The target is an EAL domain-containing protein from Vibrio, possibly a single domain of it: MLETIEVNLTSEEISDHAKFFLQPIINPHTMKTVAFEFLTRFDYKNVNIEDFFSVVSDDVAKRLLRRQVDEINRVSCMNSYIFSLNVNARILADGPFINELVGSLNTRVAFELTTEPASDSEKKRVLKSIKLLKELGHYIWLDDYLSESITDALLNLVNWDLVKIDKSVLYQHLEQPDEMFDVVCNASDFGRRYVIIEGVETGYQHDKLTGYKCLHQGFYYGGLINCATLISLGRNI

The starting binder is a nanobody (VHH), numbered sequentially along its chain: QVQLVESGGGLVQAGGSLRLSCAASGSILSISTVGWYRQAPGKQRELVAAIIPLGGTGYADSVKGRFTLSRDNAKNTVYLQMNSLKPEDTAVYYCNVDGVDEYWGQGTQVTVSS

Predicted complex (target, then binder):
Amino acid sequence: MLETIEVNLTSEEISDHAKFFLQPIINPHTMKTVAFEFLTRFDYKNVNIEDFFSVVSDDVAKRLLRRQVDEINRVSCMNSYIFSLNVNARILADGPFINELVGSLNTRVAFELTTEPASDSEKKRVLKSIKLLKELGHYIWLDDYLSESITDALLNLVNWDLVKIDKSVLYQHLEQPDEMFDVVCNASDFGRRYVIIEGVETGYQHDKLTGYKCLHQGFYYGGLINCATLISLGRNI
Amino acid sequence: QVQLVESGGGLVQAGGSLRLSCAASGSILSISTVGWYRQAPGKQRELVAAIIPLGGTGYADSVKGRFTLSRDNAKNTVYLQMNSLKPEDTAVYYCNVDGVDEYWGQGTQVTVSS
């Protein structure tokens, strides 16, 4: 009988192996990068990123955010790109923590809100934090627009600087130009006319989507860029 | 399993030129960050140059202006053109594909004689 050795990894242990990457956000007409999404990945193959962040403790999430800000400060000092940073509603609702976090930033960032507030009380605190972030010159982006996991809790209450259309919309409407046009137009109405379409993986998708007034993101524009590589090169990128 | 194959190393006099090539199966080089590293005996491996997706390139200060990275998508190959070579450029040069997963080639020797 083989003895099974079960290795139980805590969220803390998993987070210690975090690596940081950048995904370019592209103007499809110029093929130039206009911003980067800051992304976290782990050395463990079975860790789903969305699942990890959905169940991680506040303490671990905050430690990761501090590390992410430190990394953004190192990579951003050499260029004029905007970096986006993912944040969930529960953490964004922690006013004292958000004030600490932005106090350590050396650059303007775009905060991507990834989850809905769980209560009216949490929503109120989220809106207060958003006001603080915008007063300090940071951007607020809506993530996952029209995904099944997003409701309208904040949609009409926040003056979004940019809206990211969920990749499922691309999968549903690529061959439906009237529907796709309506989605892009509606998304642009919620912010300052800045829209990203996620999930562009092929030249066909790129070509079909370039006719809309939006930025593109997806593996068609290349894989993730290791922050450590960019830091090693210094100002040379 | 991705395999990276470097070629183009050799012996060259100071002031000369070499072109290193890194080839891979499939299209991985066109969508990935590709780096060239070098390691001299007794020294740590150091990043020399990298090309990111969409063609952005970066160079270590010690080689800037002398080395040029390029990519040929038709051949699925990345090149390191090394000009004005110096004896301190003598090292084993490694091709690297960087990202969530990392891959290394076997290395190619470059020797620059005075």
């Amino acid at each position: 009988m083989l003895e099974t050795i079960e290795v139980n990894l805590t969220s803390e242990e998993i987070s210690d192996h975090a690596k940081f990457f950048l995904q370019p956000i592209i103007n499809p007409h110029t093929m130039k990068t206009v911003a980067f999404e800051f992304l976290t990945r782990f050395d463990y193959k079975n860790v789903n990123i969305e699942d990890f962040f959905s169940v991680v403790s506040d303490d671990v999430a905050k430690r990761l955010l501090r590390r992410q800000v430190d990394e953004i400060n190192r990579v951003s000092c050499m260029n004029s790109y905007i970096f986006s940073l993912n944040v969930n509603a529960r953490i964004l609702a922690d006013g004292p923590f958000i004030n600490e976090l932005v106090g350590s930033l050396n650059t303007r960032v775009a905060f991507e809100l990834t989850t809905e507030p769980a209560s009216d009380s949490e929503k109120k605190r989220v809106l207060k934090s958003i006001k603080l972030l915008k007063e300090l010159g940071h951007y607020i982006w809506l993530d996952d627009y029209l995904s099944e996991s997003i409701t309208d809790a904040l949609l009409n209450l926040v003056n979004w600087d940019l809206v990211k259309i969920d990749k499922s919309v691309l999968y549903q409407h690529l061959e439906q130009p009237d529907e796709m046009f309506d989605v892009v137009c509606n998304a642009s109405d919620f912010g300052r006319r800045y829209v990203i379409i996620e999930g562009v993986e092929t030249g066909y998708q790129h070509d079909k989507l370039t006719g809309y007034k939006c930025l593109h993101q997806g593996f068609y524009y290349g894989g993730l860029i290791n922050c450590a590589t960019l830091i090693s090169l210094g100002r040379n990128i | 399993q991705v395999q990276l194959v470097e070629s183009g190393g050799g012996l060259v006099q100071a002031g000369g030129s070499l072109r290193l090539s890194c080839a891979a199966s499939g299209s991985i080089l066109s969508i990935s960050t590709v780096g060239w590293y070098r390691q001299a005996p007794g020294k740590q491996r150091e990043l020399v140059a990298a090309i990111i997706p969409l063609g952005g390139t970066g160079y270590a200060d010690s080689v800037k202006g002398r080395f040029t990275l390029s990519r040929d998508n038709a051949k699925n190959t990345v090149y390191l053109q090394m000009n004005s070579l110096k004896p301190e450029d003598t090292a084993v040069y490694y091709c690297n594909v960087d990202g969530v997963d990392e891959y290394w080639g076997q290395g190619t020797q470059v020797t620059v004689s005075s």

All structures and effects described here are computed predictions, not measurements, and real binding may differ.

The first trial puts threonine in place of Asp101, in the binder's CDR3, and predicted binding is improved. Neither residue keeps a steady contact with the target, but the neighboring Val100 now packs against the target's Phe21. Exchanging a negative charge for a neutral, branched side chain may help the loop present that valine to the aromatic ring. Thr101 is carried forward.

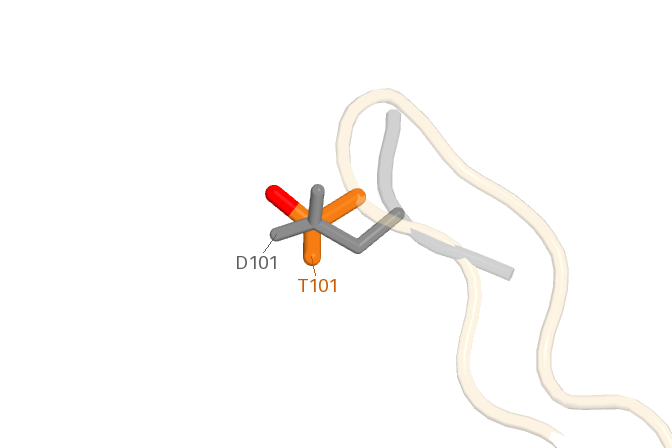
Threonine in place of Asp101, with the old side chain gray and the new one orange; target residues are blue in the close-ups, though none is near enough to appear here. Only one of the repeated predictions is pictured each time, with dashes for its possible hydrogen bonds; only those that persist from model to model count as bonds in the text.

The second trial, glutamate in place of Gly58 in CDR2, scores far below the best design so far. The glycine only grazes the target's Leu233, Asn236 and Ile237, and with glutamate the binder cannot be placed on the target with confidence. A long, charged side chain may find too little room beside these mostly nonpolar residues. Gly58 stays.

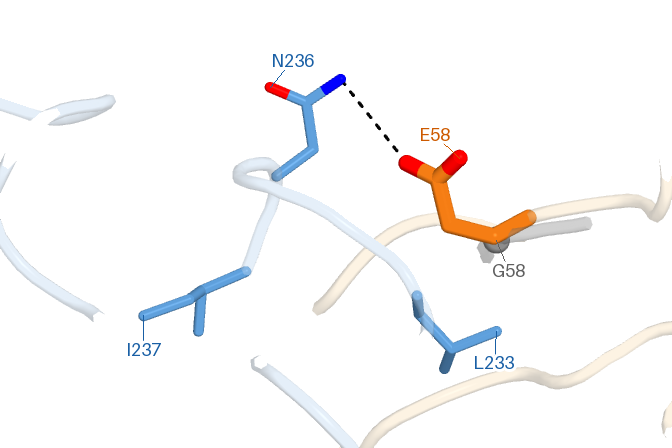
Glutamate in place of Gly58, with the target's Leu233, Asn236 and Ile237.

Aspartate in place of Gly58, the third trial, is strongly disfavored by the calculation. The glycine's faint contacts with the target again give way to an uncertain binding arrangement. Shortening the acid by one carbon does not help, so the length of glutamate is unlikely to be the whole problem. The substitution is dropped.

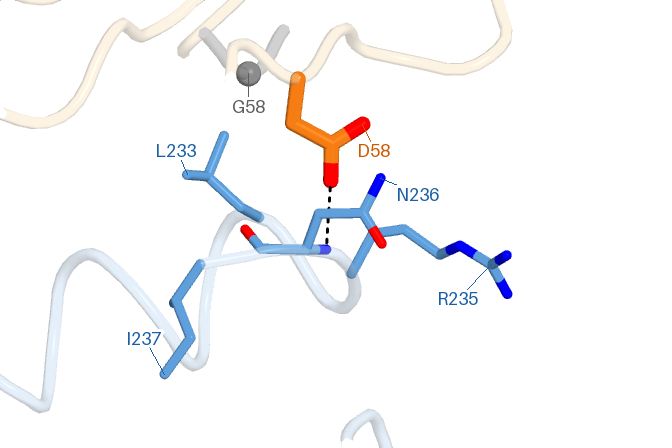
Aspartate in place of Gly58, with the target's Leu233, Arg235, Asn236 and Ile237.

The fourth trial combines alanine in place of Val100 with glutamine in place of Thr101, both in CDR3, and gives a large predicted loss. Val100 had rested against the target's Phe21, while Thr101 had no lasting contact, and the variant has no reliable position on the target. Trimming the valine plausibly removes useful hydrophobic packing, but this trial cannot separate the two substitutions. Neither is kept.

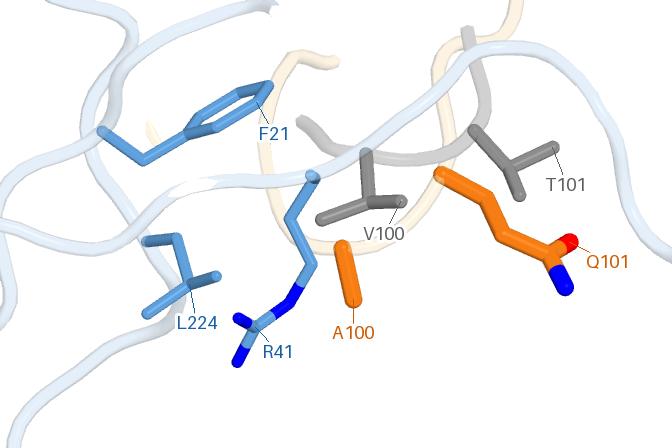
Alanine in place of Val100 and glutamine in place of Thr101, with the target's Phe21, Arg41 and Leu224.

The fifth trial puts phenylalanine in place of Ile52 and arginine in place of Leu54, both in CDR2, and the design ranks higher. Ile52 had packed against the target's Ile225 and Ile237. The larger phenylalanine keeps Ile225 and exchanges Ile237 for Thr229 and Leu230, in a target helix. Leu54 had leaned only on the target's Ile26. Arginine preserves that contact, adds the target's Pro24, and forms hydrogen bonds to its Thr33 and to the backbone of its Met31 and Tyr221.

Arginine seems suited to this mixed surface, since its aliphatic stem can lie on nonpolar residues while its tip donates hydrogen bonds. Elsewhere, the binder's Pro53 gains packing on the target's Gly223, and the binder's Tyr59 and Lys64 lose their hydrogen bonds to the target's Asn236. The gain cannot be assigned to either substitution alone, and both are carried forward.

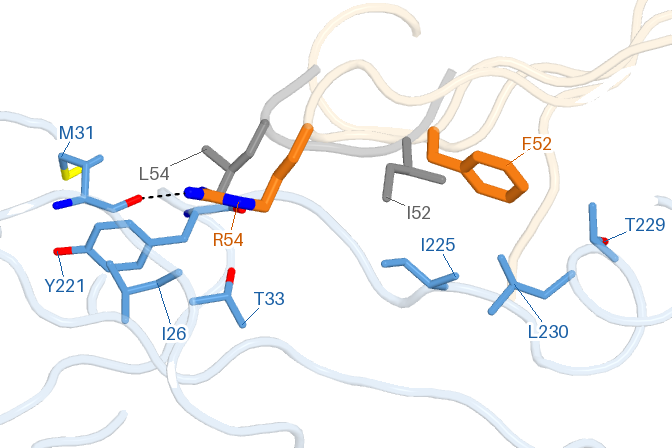
Phenylalanine in place of Ile52 and arginine in place of Leu54, with the target's Ile26, Met31, Thr33, Tyr221, Ile225, Thr229 and Leu230.

With alanine in place of Gly56 in CDR2, the sixth trial, predicted binding is essentially unchanged. Glycine brushes the target's Arg235, and alanine extends this light contact to Asn236 and Ile237. The methyl group appears to fit without burying enough surface to matter. The best design so far retains Gly56.

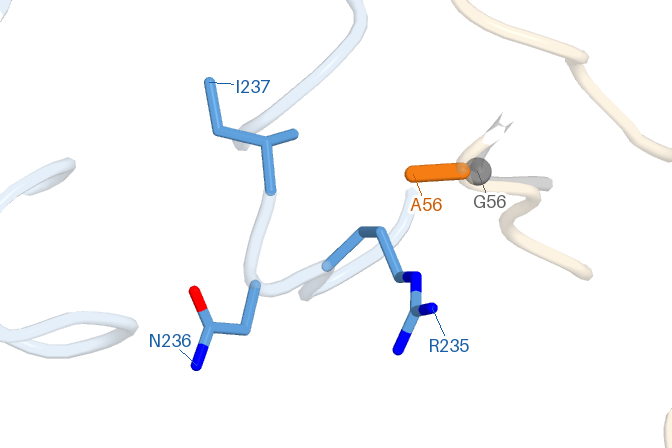
Alanine in place of Gly56, with the target's Arg235, Asn236 and Ile237.

The seventh trial pairs methionine in place of Ala50, in CDR2, with serine in place of Thr101, in CDR3, and ranks far lower. Ala50 sits just within reach of the target's Thr229 and Leu233, whereas Thr101 has no steady partner. The variant yields no dependable complex. Methionine may crowd the target helix, or serine may support CDR3 less well than threonine, and the two possibilities cannot be told apart. Both substitutions are discarded.

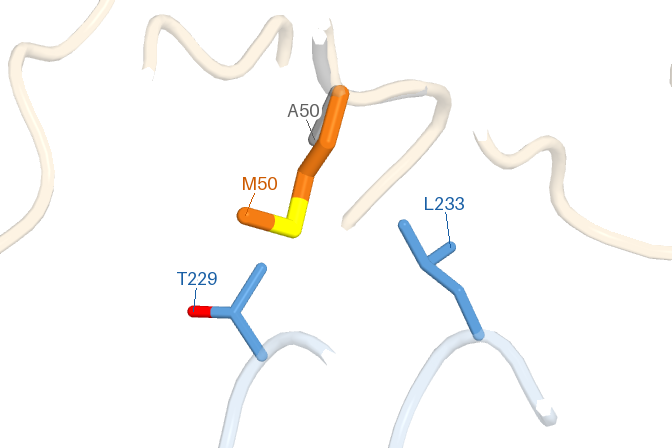
Methionine in place of Ala50, overlaid on the earlier design's pose, with the target's Thr229 and Leu233.

In the eighth trial, valine in place of Gly58 greatly reduces predicted binding. The glycine now lies lightly against the target's Leu233 and Arg235, and valine leaves the binder's placement uncertain. Because valine is uncharged, negative charge alone does not account for the losses here. Limited room, or a backbone shape that glycine adopts more easily, is a likelier cause. Gly58 remains.

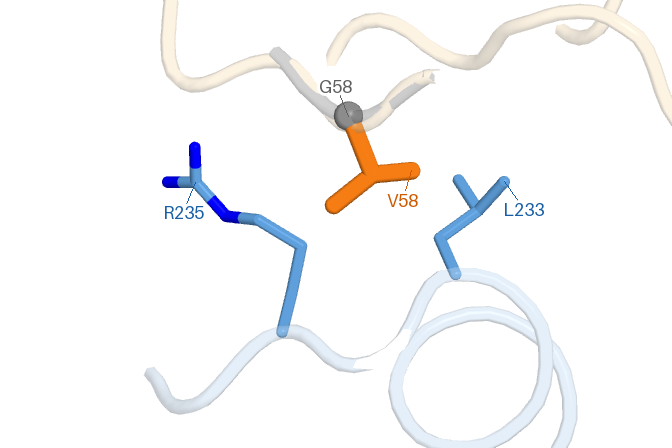
Valine in place of Gly58, overlaid on the earlier design's pose, with the target's Leu233 and Arg235.

The ninth trial has alanine in place of Val100 by itself, and it scores far below the best design so far. Valine at this stage packs against both Phe21 and Arg41 of the target. Alanine loses both and merely skims the target's Leu224. With the substitution isolated, the result suggests that valine's branched side chain supplies important packing. Val100 is retained.

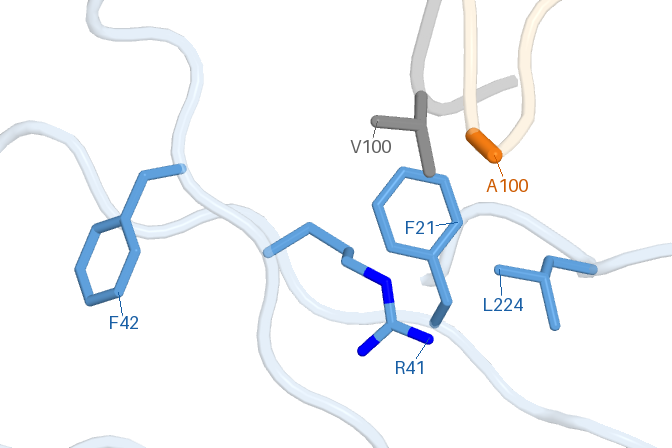
Alanine in place of Val100, with the target's Phe21, Arg41, Phe42 and Leu224.

Phenylalanine in place of Gly58 and histidine in place of Tyr59, adjacent in CDR2, make up the tenth trial, and the calculation strongly disfavors the pair. Both original residues have marginal contact with the target's Leu233, and the glycine also with its Arg235. No trustworthy arrangement emerges for the variant. A bulky ring at position 58 would be enough to explain this, judging by the earlier trials, although histidine may contribute. Neither is adopted.

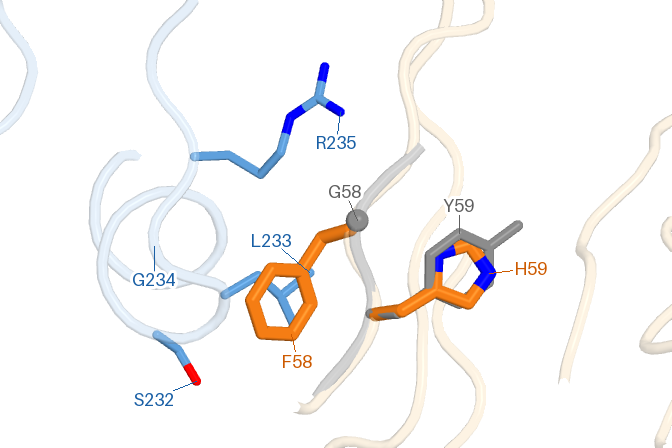
Phenylalanine in place of Gly58 and histidine in place of Tyr59, overlaid on the earlier design's pose, with the target's Ser232, Leu233, Gly234 and Arg235.

The eleventh trial, arginine in place of Val100, brings a large predicted loss. Where valine had fitted against the target's Phe21 and Arg41, the arginine variant has no well-defined binding mode. Its side chain may be too long for the site, and it would bring a positive charge close to that of the target's Arg41. Valine stays.

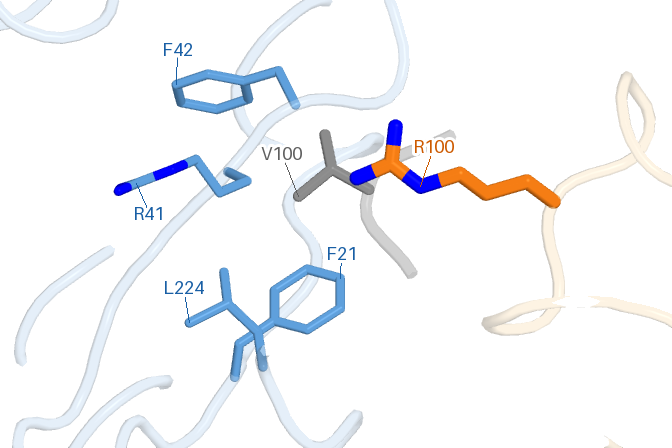
Arginine in place of Val100, overlaid on the earlier design's pose, with the target's Phe21, Arg41, Phe42 and Leu224.

In the twelfth trial, with valine in place of Tyr59, predicted binding is reduced. Either residue makes only glancing contact with the target's Leu233, so the local contacts do not explain the result. The binder's Arg54 does lose its hydrogen bond to the backbone of the target's Tyr221, which hints that the tyrosine helps hold CDR2 in position. Tyr59 is kept.

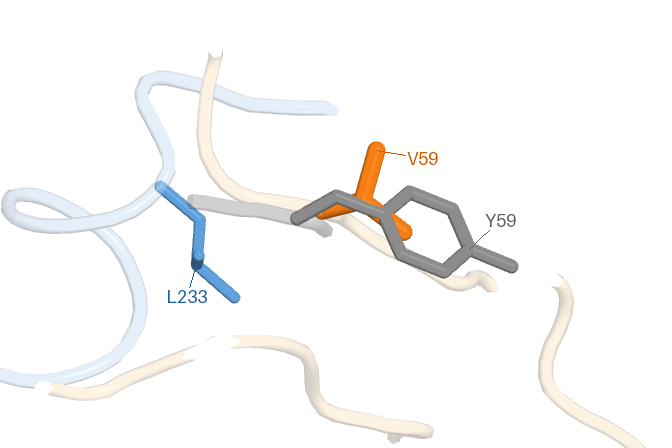
Valine in place of Tyr59, with the target's Leu233.

Alanine in place of Gly58, the thirteenth trial, ranks far lower. The glycine's slight contacts with the target's Leu233 and Arg235 are replaced by a complex too uncertain to interpret. Even a methyl group is costly in this design, consistent with a tight space or a preference for glycine's flexible backbone. The alanine is not kept.

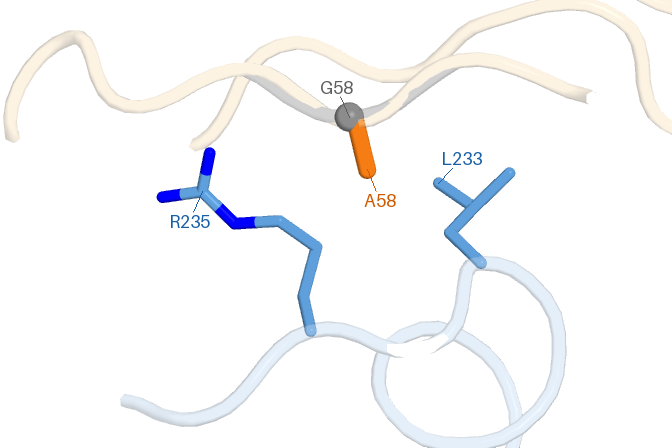
Alanine in place of Gly58, overlaid on the earlier design's pose, with the target's Leu233 and Arg235.

The fourteenth trial puts glutamate in place of Gly56 and scores above the best design so far. Glycine had only brushed the target's Arg235, whereas glutamate packs against its Ile237. The longer side chain probably reaches nonpolar surface that alanine at this position could only graze. Its negative charge may also suit the neighborhood of Arg235, but no salt bridge is predicted. Glu56 is carried forward.

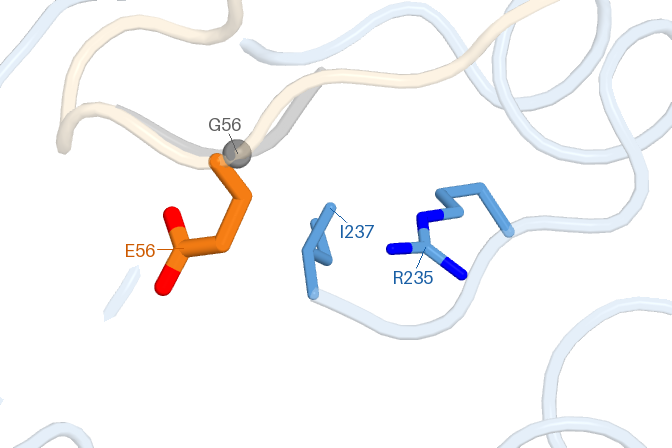
Glutamate in place of Gly56, with the target's Arg235 and Ile237.

Serine in place of Gly58, the fifteenth trial, is disfavored by the calculation. Serine packs against the target's Leu233 and Arg235, which glycine hardly reaches, but the binder's Thr57 loses its backbone hydrogen bond to Arg235. The added side chain may hold the backbone away from the target. The loss is milder than with other replacements here, which could reflect serine itself or the presence of Glu56. Glycine is retained.

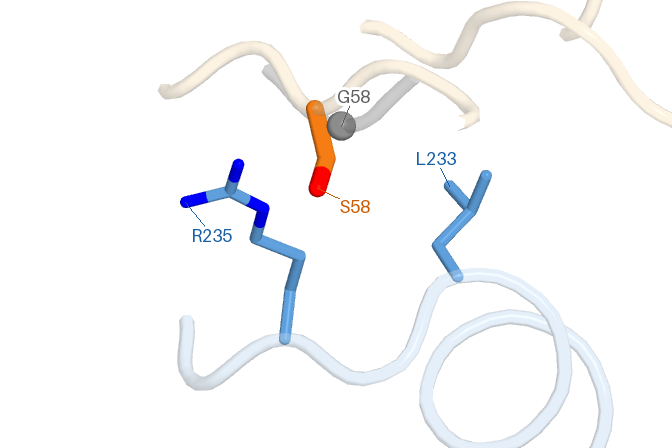
Serine in place of Gly58, with the target's Leu233 and Arg235.

The sixteenth trial puts alanine in place of Val100 in the design that now carries Glu56, and predicted binding is greatly reduced. Alanine still packs on the target's Arg41 but loses its Phe21, and the binder's Arg54 no longer packs on the target's Ile26. Both trials of this substitution alone lose the Phe21 contact, which points to that ring as the valine's key partner. Val100 stays.

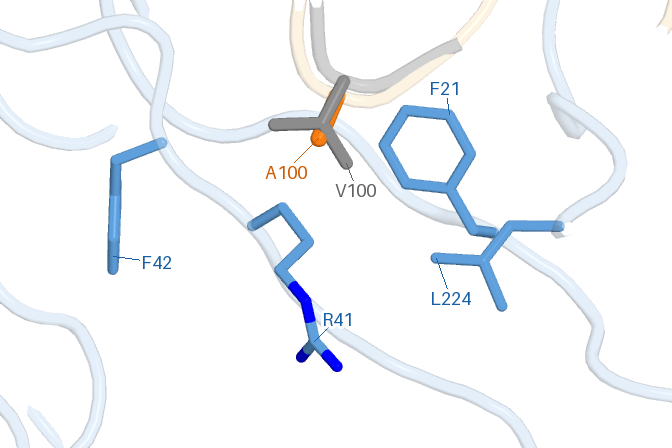
Alanine in place of Val100, shown beside the target's Phe21, Arg41, Phe42 and Leu224.

The best design overall comes from the fourteenth trial. It has phenylalanine in place of Ile52, arginine in place of Leu54, glutamate in place of Gly56 and threonine in place of Asp101. It ranks far higher than the starting design, and its interface is predicted with confidence.

Its sequence is: QVQLVESGGGLVQAGGSLRLSCAASGSILSISTVGWYRQAPGKQRELVAAIFPRGETGYADSVKGRFTLSRDNAKNTVYLQMNSLKPEDTAVYYCNVDGVTEYWGQGTQVTVSS

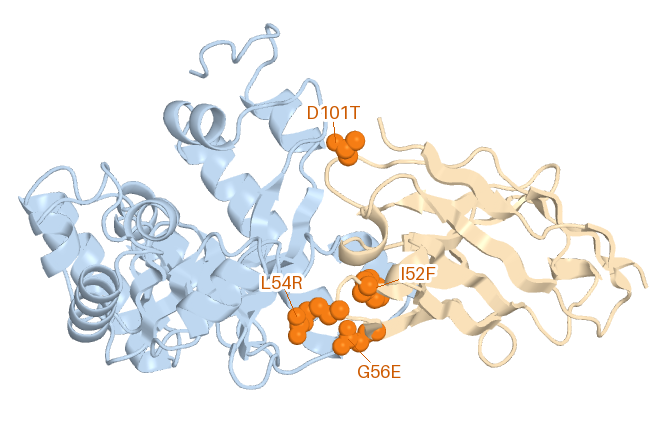
The whole final complex, with the target pale blue, the binder pale orange and the side chains that differ from the start shown as orange spheres.

Against this target, the predictions favor an interface built mainly on CDR2. They prefer an aromatic ring at position 52 together with arginine at 54, a combination tested only as a pair. In the final complex, Phe52 lies against the target's Ile225, Thr229, Leu230, Arg235 and Ile237. Arg54 combines packing on the target's Pro24 and Ile26 with hydrogen bonds to its Met31, Thr33 and Tyr221. At position 56, glutamate, long enough to rest on the target's Ile237, is favored, while alanine adds nothing. In CDR3, the preference is for a compact, branched hydrophobic residue at 100, with valine meeting the target's Phe21 and Arg41, and for neutral threonine over aspartate beside it.

Other predicted contacts come from positions that were never varied, so their best side chains are unknown. The binder's Ile31 and Thr57 make backbone hydrogen bonds to the target's Gly223 and Arg235 respectively, and its Asp98 hydrogen-bonds to the target's Asn226 and Thr229. The framework's Leu47 rests on the target's Leu233, and the binder's Pro53 on the target's Gly222 and Ile225.

The predictions argue against replacing the binder's Gly58, where every side chain tried ranks lower, and against shrinking Val100 to alanine or exchanging it for arginine. They also disfavor valine at 59, and methionine at 50 combined with serine at 101. Gly58 and Tyr59 make little direct contact with the target, yet the calculation favors keeping both.